Designing a nanobody against nucleoside 2-deoxyribosyltransferase

Target, nucleoside 2-deoxyribosyltransferase: MAIIYIAGPMTGLKDFNRDSFYLAELALKEQGHEVRNPACLPTDWTRYEDYVEVSLVMLGQCEAAVFLPGSDKSKGAQIEKDLAERSGIPDHSQLLADVWDALNVAYIANKGVA

Starting nanobody, numbered sequentially along the chain: QVQLVESGGGLVQPGGRLRLSCAASGFTFSNFLMQWYRQSPGTERELVAAIDEDGDEPDYGDSVKGRFTISRDNAKTTVYLEMNSLKPEDTATYYCSAAAGMRQYWGRGTQVTVSS

A model of the two together, with the target as the first chain:
């Protein structure tokens, strides 16, 4: 059991890619982990920076992080990846192996362009 | 208050061109990914093009790749869509969108009609 942060692309995606975040959350909870999932935050905050600040606090509570498909092209996810690396928070994205194909399908569908 | 105002739509013949503009205000424009969507009656809203904050490597829908160009001018807080080689199937209401994380703003749209 670990506390795991879920990182991934949200900006410009259909419904902020939240279905991908919730699928990852379900998979991690079924494995017995606790999660910190930024997709659960309210969608009506007026300042983007407030989302960033809360997400960084969530990451700081975690013992590991997972990175959803498309994270390499997401500025928010790359900031979190850089911070996790400098803070000694390992990338455990292999925990999502059983749902990885479904996560890719969701990402492509939410992206809307090639 | 946030505003996205599209302009430049109209009626054009097949093979023609149009340039759409979207003037933005009420938010820090340079922190937002900008997008163009379109929607015809009876269909879902479709992503046409996207351009990140830095203007690097814009993305395009398959049906418009090679014909449309998205660009942005952060000093004028404006995003553009250059539409060339227009086809009747490009007929739609075109919407400007600004996104950062889970914040997304929408314009009211501008009509583009491609018809003989």
């Amino acid at each position: 059991m670990a506390i795991i942060y879920i990182a991934g692309p949200m900006t410009g995606l259909k419904d902020f890619n939240r279905d991908s975040f919730y699928l990852a959350e379900l998979a991690l909870k079924e494995q017995g982990h606790e999660v910190r999932n930024p997709a659960c935050l309210p969608t009506d905050w007026t300042r983007y920076e407030d989302y960033v600040e809360v997400s960084l606090v969530m990451l700081g509570q975690c013992e590991a992080a997972v990175f959803l498909p498309g994270s390499d092209k997401s500025k928010g996810a790359q900031i979190e990846k850089d911070l996790a690396e400098r803070s000694g928070i390992p990338d455990h994205s292999q925990l999502l192996a059983d749902v990885w194909d479904a996560l890719n399908v969701a990402y492509i569908a939410n992206k809307g362009v090639a | 208050q946030v505003q996205l105002v599209e302009s430049g739509g109209g009626l054009v013949q097949p093979g023609g061109r149009l340039r759409l503009s979207c003037a933005a205000s009420g938010f820090t424009f340079s922190n937002f990914l900008m997008q163009w969507y379109r929607q015809s009656p009876g269909t879902e809203r479709e992503l046409v093009a996207a351009i990140d904050e830095d203007g690097d490597e814009p993305d395009y829908g398959d049906s418009v790749k090679g014909r449309f160009t998205i660009s942005r001018d952060n000093a004028k807080t404006t995003v553009y869509l250059e539409m060339n080689s227009l086809k009747p199937e490009d007929t739609a209401t075109y919407y400007c969108s600004a996104a950062a994380g889970m914040r997304q703003y929408w314009g009211r749209g501008t009509q583009v009609t491609v018809s003989s």

Every structure and every effect on binding described here is a computational prediction, not a measurement.

1. Q: What does A100G do in the nanobody's CDR3 loop? A: The mutant is predicted to bind more weakly than its parent, the starting design. Neither can be placed reliably on the target, so contacts cannot explain why removing this methyl group matters. The starting design remains the parent.

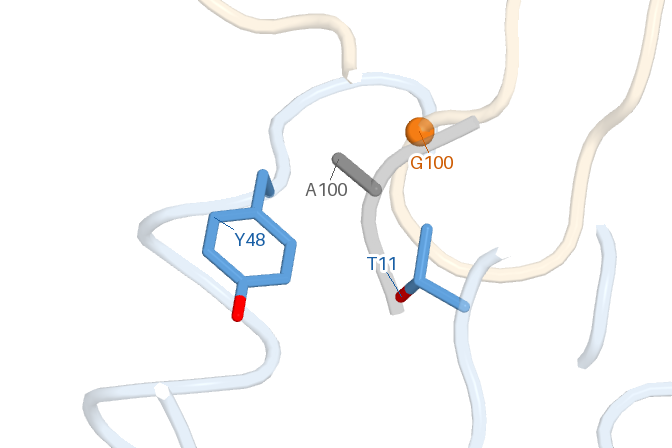
A100G with target T11 and Y48, showing the old side chain in gray, the new one in orange and target residues in blue. Throughout, dashed lines are the polar contacts of just the one model drawn; the text goes by what most predictions agree on, which may be fewer bonds.

2. Q: How does R103W, also in CDR3, compare with the parent? A: Predicted binding is weaker. A flexible, positively charged side chain gives way to a large aromatic one, but the nanobody's position on the target stays uncertain, leaving no contacts to interpret. The substitution is dropped.

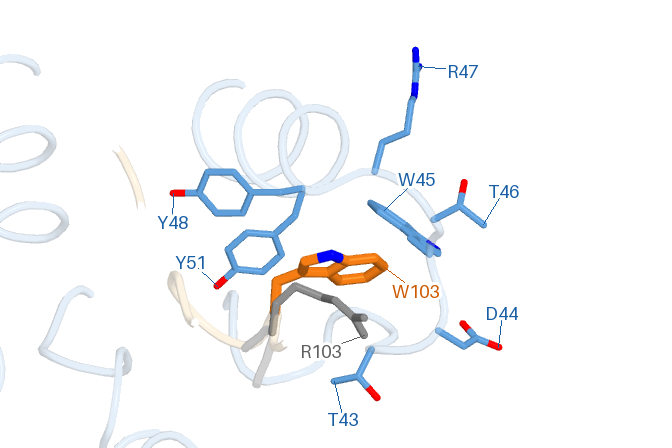
R103W beside target residues T43 to Y48 and Y51.

3. Q: What happens with R103Q? A: This mutant is predicted to bind more tightly and becomes the parent. The model now settles on a definite complex, in which nanobody Q103 hydrogen-bonds to the backbone of target W45 and T46 and rests against T46, Y48 and Y51. A shorter, neutral amide may suit this patch better than arginine, whose charge could be unwelcome near target R47. Losing the charge is evidently not enough, since tryptophan also removes it.

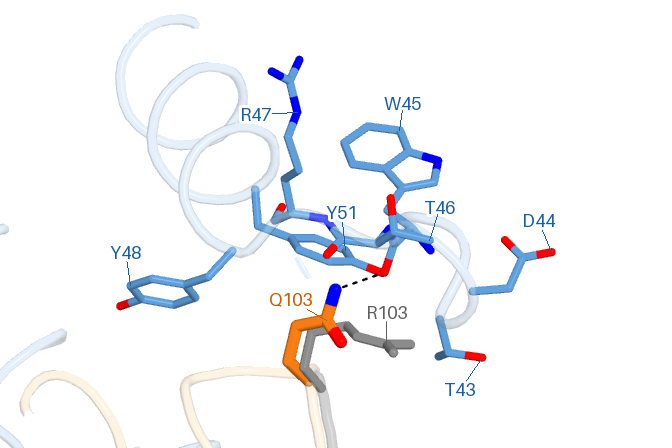
R103Q with target residues including W45, T46, Y48 and Y51.

4. Q: What is the effect of E53Q in CDR2? A: Predicted binding is essentially unchanged. Nanobody E53 only grazes target K75, whereas Q53 lies against it. Closer packing may offset the loss of a negative charge near the lysine, or this contact may simply contribute little. The parent keeps E53.

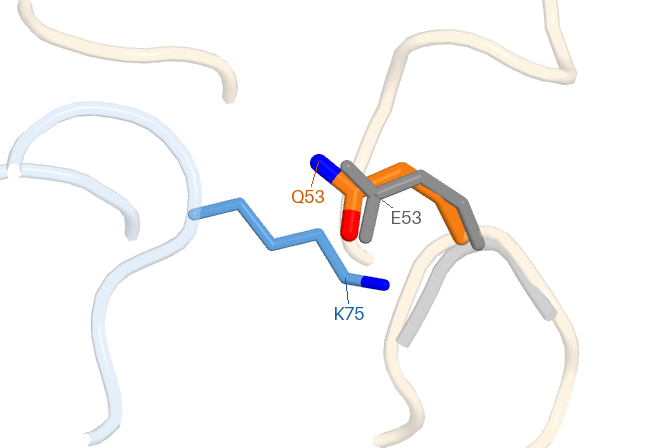
E53Q next to target K75.

5. Q: How does Q35S, in CDR1, fare? A: It is predicted to diminish binding sharply. In the parent, Q35 hydrogen-bonds to the backbone of target G12, while the serine mutant has no dependable placement. Serine can also form hydrogen bonds, but it is probably too short to span the same gap. Q35 stays.

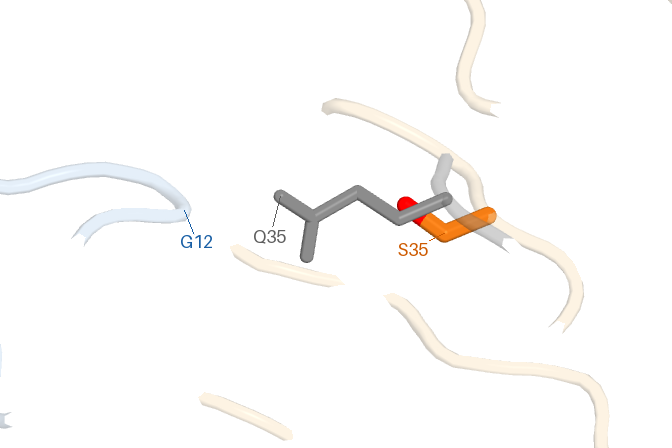
Q35S alongside target G12.

6. Q: What follows from S30D in CDR1? A: The substitution is predicted to be tolerated, with no clear gain. Neither serine nor aspartate makes a lasting contact with the target here, which may be why the added charge matters little. Elsewhere, nanobody E53 gains a salt bridge to target K75, and nanobody L33 loses its contact with target T11. The parent is unchanged.

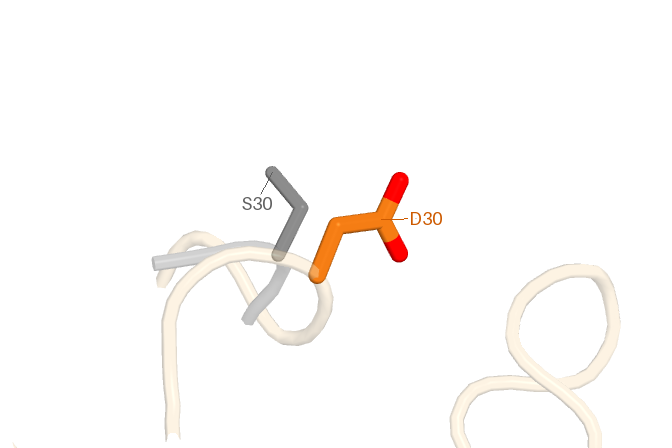
S30D, with no target residue near enough to be drawn.

7. Q: What does A100G do now that the parent carries Q103? A: Predicted binding is far weaker. The methyl group of nanobody A100 sits against target Y48, and with glycine the arrangement of the complex becomes uncertain. Glycine both removes that packing surface and allows more backbone flexibility, and either could unsettle CDR3. It is not carried forward.

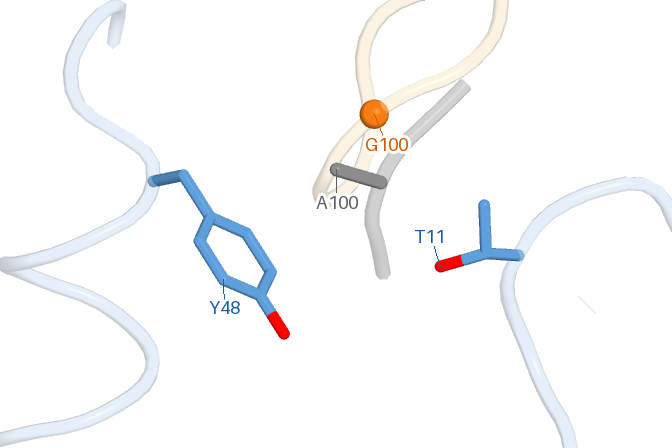
A100G in the Q103 parent, with target T11 and Y48.

8. Q: How does the design respond to Y105W in CDR3? A: The mutant is predicted to bind much more weakly. Nanobody Y105 only brushes target T46, yet with tryptophan the model no longer finds a convincing complex. So slight a contact does not explain so large a loss, although the bigger ring system might disturb the loop's shape. Y105 is retained.

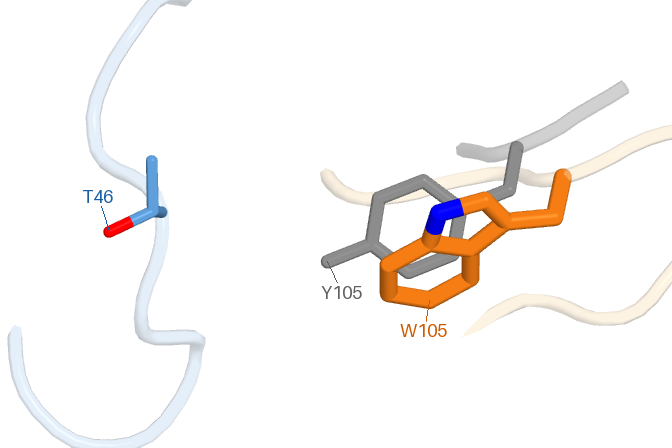
Y105W near target T46.

9. Q: What comes of D52E in CDR2? A: Predicted binding stays about level. Nanobody D52 scarcely reaches target K75, while glutamate, one methylene longer, forms a salt bridge with it, as does neighboring nanobody E53. These ion pairs may bring little net benefit because charged groups give up favorable interactions with water to form them. The parent keeps D52.

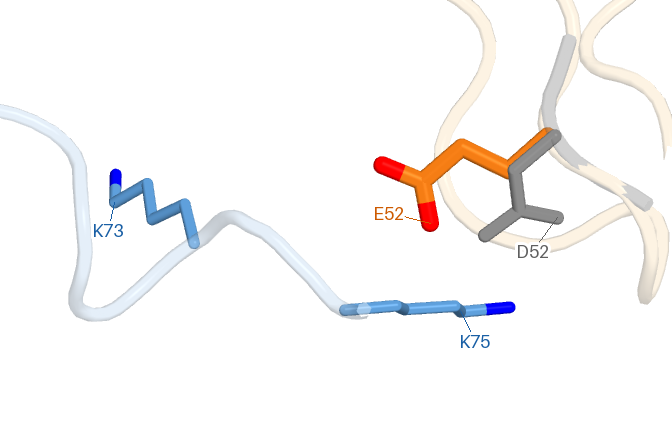
D52E with target K73 and K75.

10. Q: What does M102Y do in CDR3? A: It is predicted to be damaging. Nanobody M102 nestles among target M10, F16, R18, L41 and Y51, a largely hydrophobic group, and the tyrosine mutant cannot be positioned with confidence. Flexible methionine probably adapts to this space in a way that a rigid ring with a polar hydroxyl cannot. M102 stays.

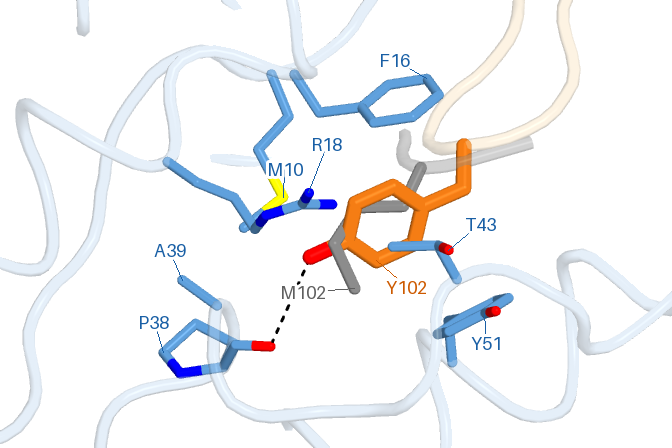
M102Y among target residues including M10, F16, R18 and Y51.

11. Q: How does D59F, in CDR2, turn out? A: Predicted binding is much weaker, and the mutant lacks a well-defined place on the target. Nanobody D59 has no persistent target contact in this parent, so the contacts do not account for the result. One possibility is that a charged, water-friendly side chain suits the area near target K111 better than a hydrophobic ring. D59 is kept.

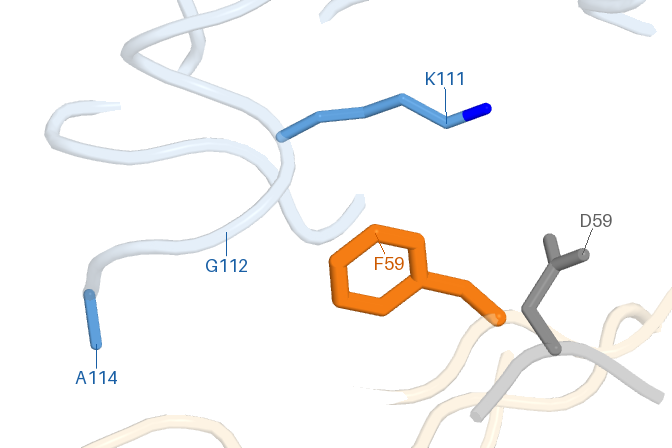
D59F with target K111, G112 and A114.

12. Q: What is the result of Q104H in CDR3? A: The mutant is predicted to bind more weakly. Nanobody Q104 leans on target F16, whereas the histidine version yields no trustworthy complex. The stiffer imidazole ring may be unable to follow glutamine's path along the phenyl ring. The parent stands.

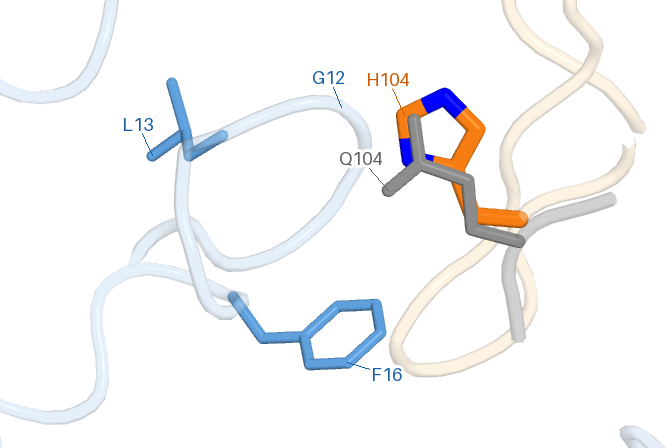
Q104H beside target G12, L13 and F16.

13. Q: How does Q103F compare with the parent? A: It is predicted to diminish binding. Nanobody F103 touches target W45, T46, R47, Y48 and Y51, and nanobody F32 also comes against Y48, but glutamine's hydrogen bonds to the target backbone are gone. The ring's broader contact apparently does not repay that loss, perhaps because its shape fits poorly. Phenylalanine is not adopted.

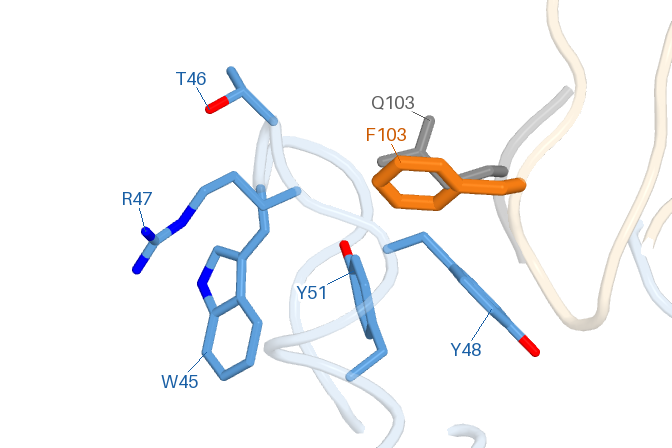
Q103F with target W45, T46, R47, Y48 and Y51.

14. Q: What happens with A100Q in CDR3? A: Predicted binding is far stronger, and this mutant becomes the parent. Like alanine, Q100 lies against target Y48, and its longer side chain may cover the ring more fully, which would also fit the poor showing of glycine. Elsewhere, nanobody Q103 loses contact with target Y51, and nanobody E53 gains a salt bridge to target K75. That bridge also appears with S30D and D52E without a net benefit, so it is unlikely to explain the gain alone.

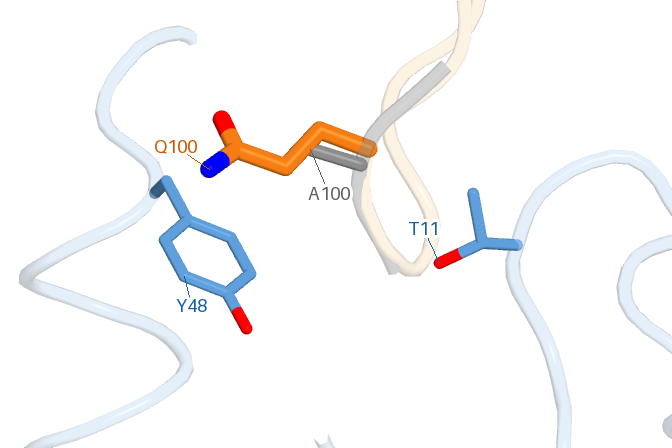
A100Q alongside target T11 and Y48.

15. Q: What does G101S do at the next CDR3 position? A: It is predicted to be severely damaging. The backbone hydrogen bond from this position to target T11 survives, and serine adds a contact with target Y48, but nanobody L33 no longer rests on T11. These modest changes hardly explain the size of the loss. The loop may need a backbone conformation that glycine adopts most easily. G101 stays.

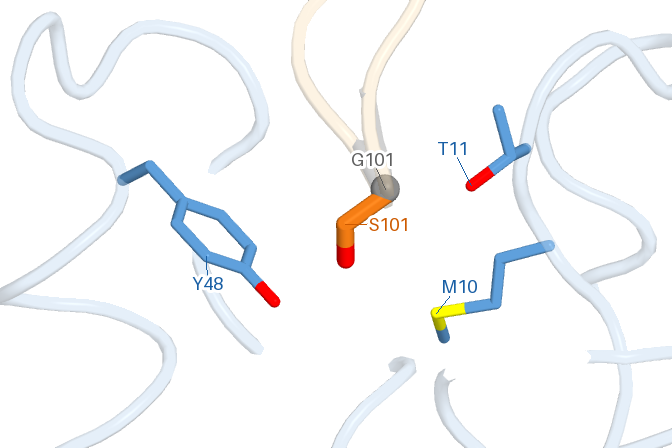
G101S with target M10, T11 and Y48.

16. Q: How does G101Y fare? A: This mutant is predicted to bind far more weakly. Tyrosine keeps the backbone bond to target T11, contacts target M10, Y48 and Y51, and hydrogen-bonds to target S55. Nanobody framework residues R45 and L47 gain backbone hydrogen bonds to target A114 and G112, respectively. However, nanobody L33 loses target T11 and nanobody Q103 loses target Y48, suggesting that making room for the ring shifts the interface unfavorably. The parent is retained.

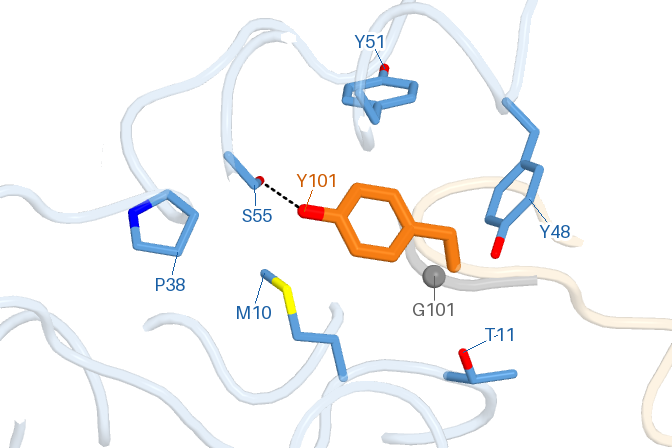
G101Y among target residues including M10, T11, Y48, Y51 and S55.

17. Q: What is the effect of Q103I? A: It is predicted to boost binding and is carried forward. In the parent, Q103 hydrogen-bonds to the backbone of target W45 and T46 and touches Y48. Isoleucine gives up those bonds but fits against target T46, R47, Y48 and Y51, while nanobody E53 gains packing on target K75. A compact, branched hydrophobic group may fill this site better than an aromatic ring, although phenylalanine and tryptophan are tested only in parents without Q100.

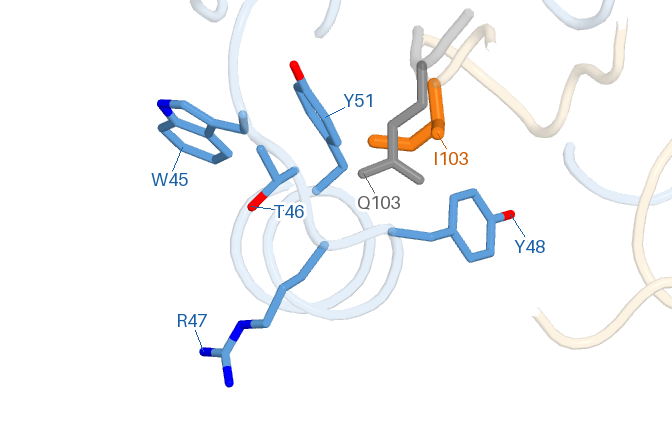
Q103I with target W45, T46, R47, Y48 and Y51.

18. Q: How does the design respond to G101R? A: Predicted binding is weaker. Arginine preserves the backbone bond to target T11, reaches target V52 and forms a salt bridge with target E80. Nanobody N31 and F32 gain contacts with target Y48, while nanobody E53 loses its packing on target K75. As with serine and tyrosine, the new contacts seem not to cover the cost of replacing glycine, so G101 remains.

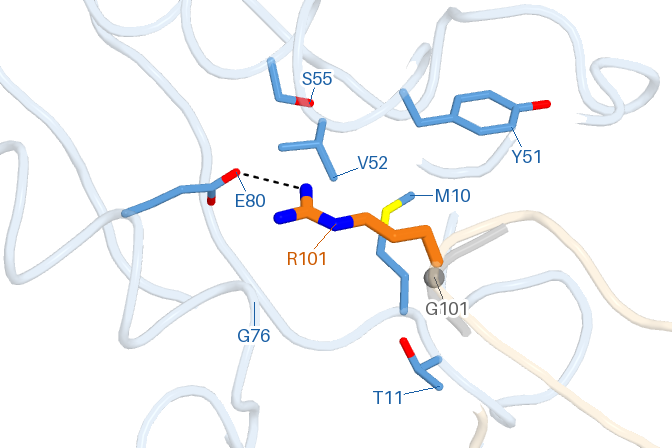
G101R with target residues including T11, V52 and E80.

The best design overall carries A100Q+R103I relative to the starting nanobody and is predicted to bind far more tightly, in a confidently modelled complex.

Final sequence: QVQLVESGGGLVQPGGRLRLSCAASGFTFSNFLMQWYRQSPGTERELVAAIDEDGDEPDYGDSVKGRFTISRDNAKTTVYLEMNSLKPEDTATYYCSAAQGMIQYWGRGTQVTVSS

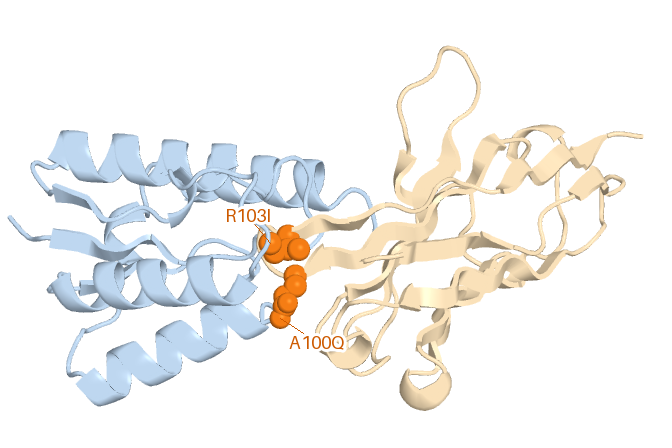
The whole final complex, with the target in pale blue, the nanobody in pale orange and the side chains that differ from the start as orange spheres.

The predictions favor a binder whose CDR3 fits closely around target Y48, Y51 and F16. That means glutamine at nanobody position 100 against Y48, and glycine at 101 with its backbone bonded to target T11. At 102 they favor flexible, hydrophobic methionine among target M10, F16, L41 and Y51. At 103, isoleucine against target T46, R47, Y48 and Y51 does best, with hydrogen-bonding glutamine a step behind, and at 104 glutamine is preferred to histidine beside target F16.

Outside CDR3, the modelled interface relies on nanobody L33 lying against target T11 and on nanobody Q35 being long enough to reach the backbone of target G12. Acidic CDR2 residues meet target lysines in the final complex, with E53 and D54 pairing with K75 and D59 with K111. The predictions support keeping D59, but adjusting nanobody positions 52 and 53 around K75 makes little difference.

The substitutions to avoid, on these predictions, are glycine at 100, serine at 35, replacements for G101, and new or larger aromatic rings at 59 and 102 to 105. Extra contacts alone are a poor guide on this target, since several mutants add them and are still predicted to bind more weakly.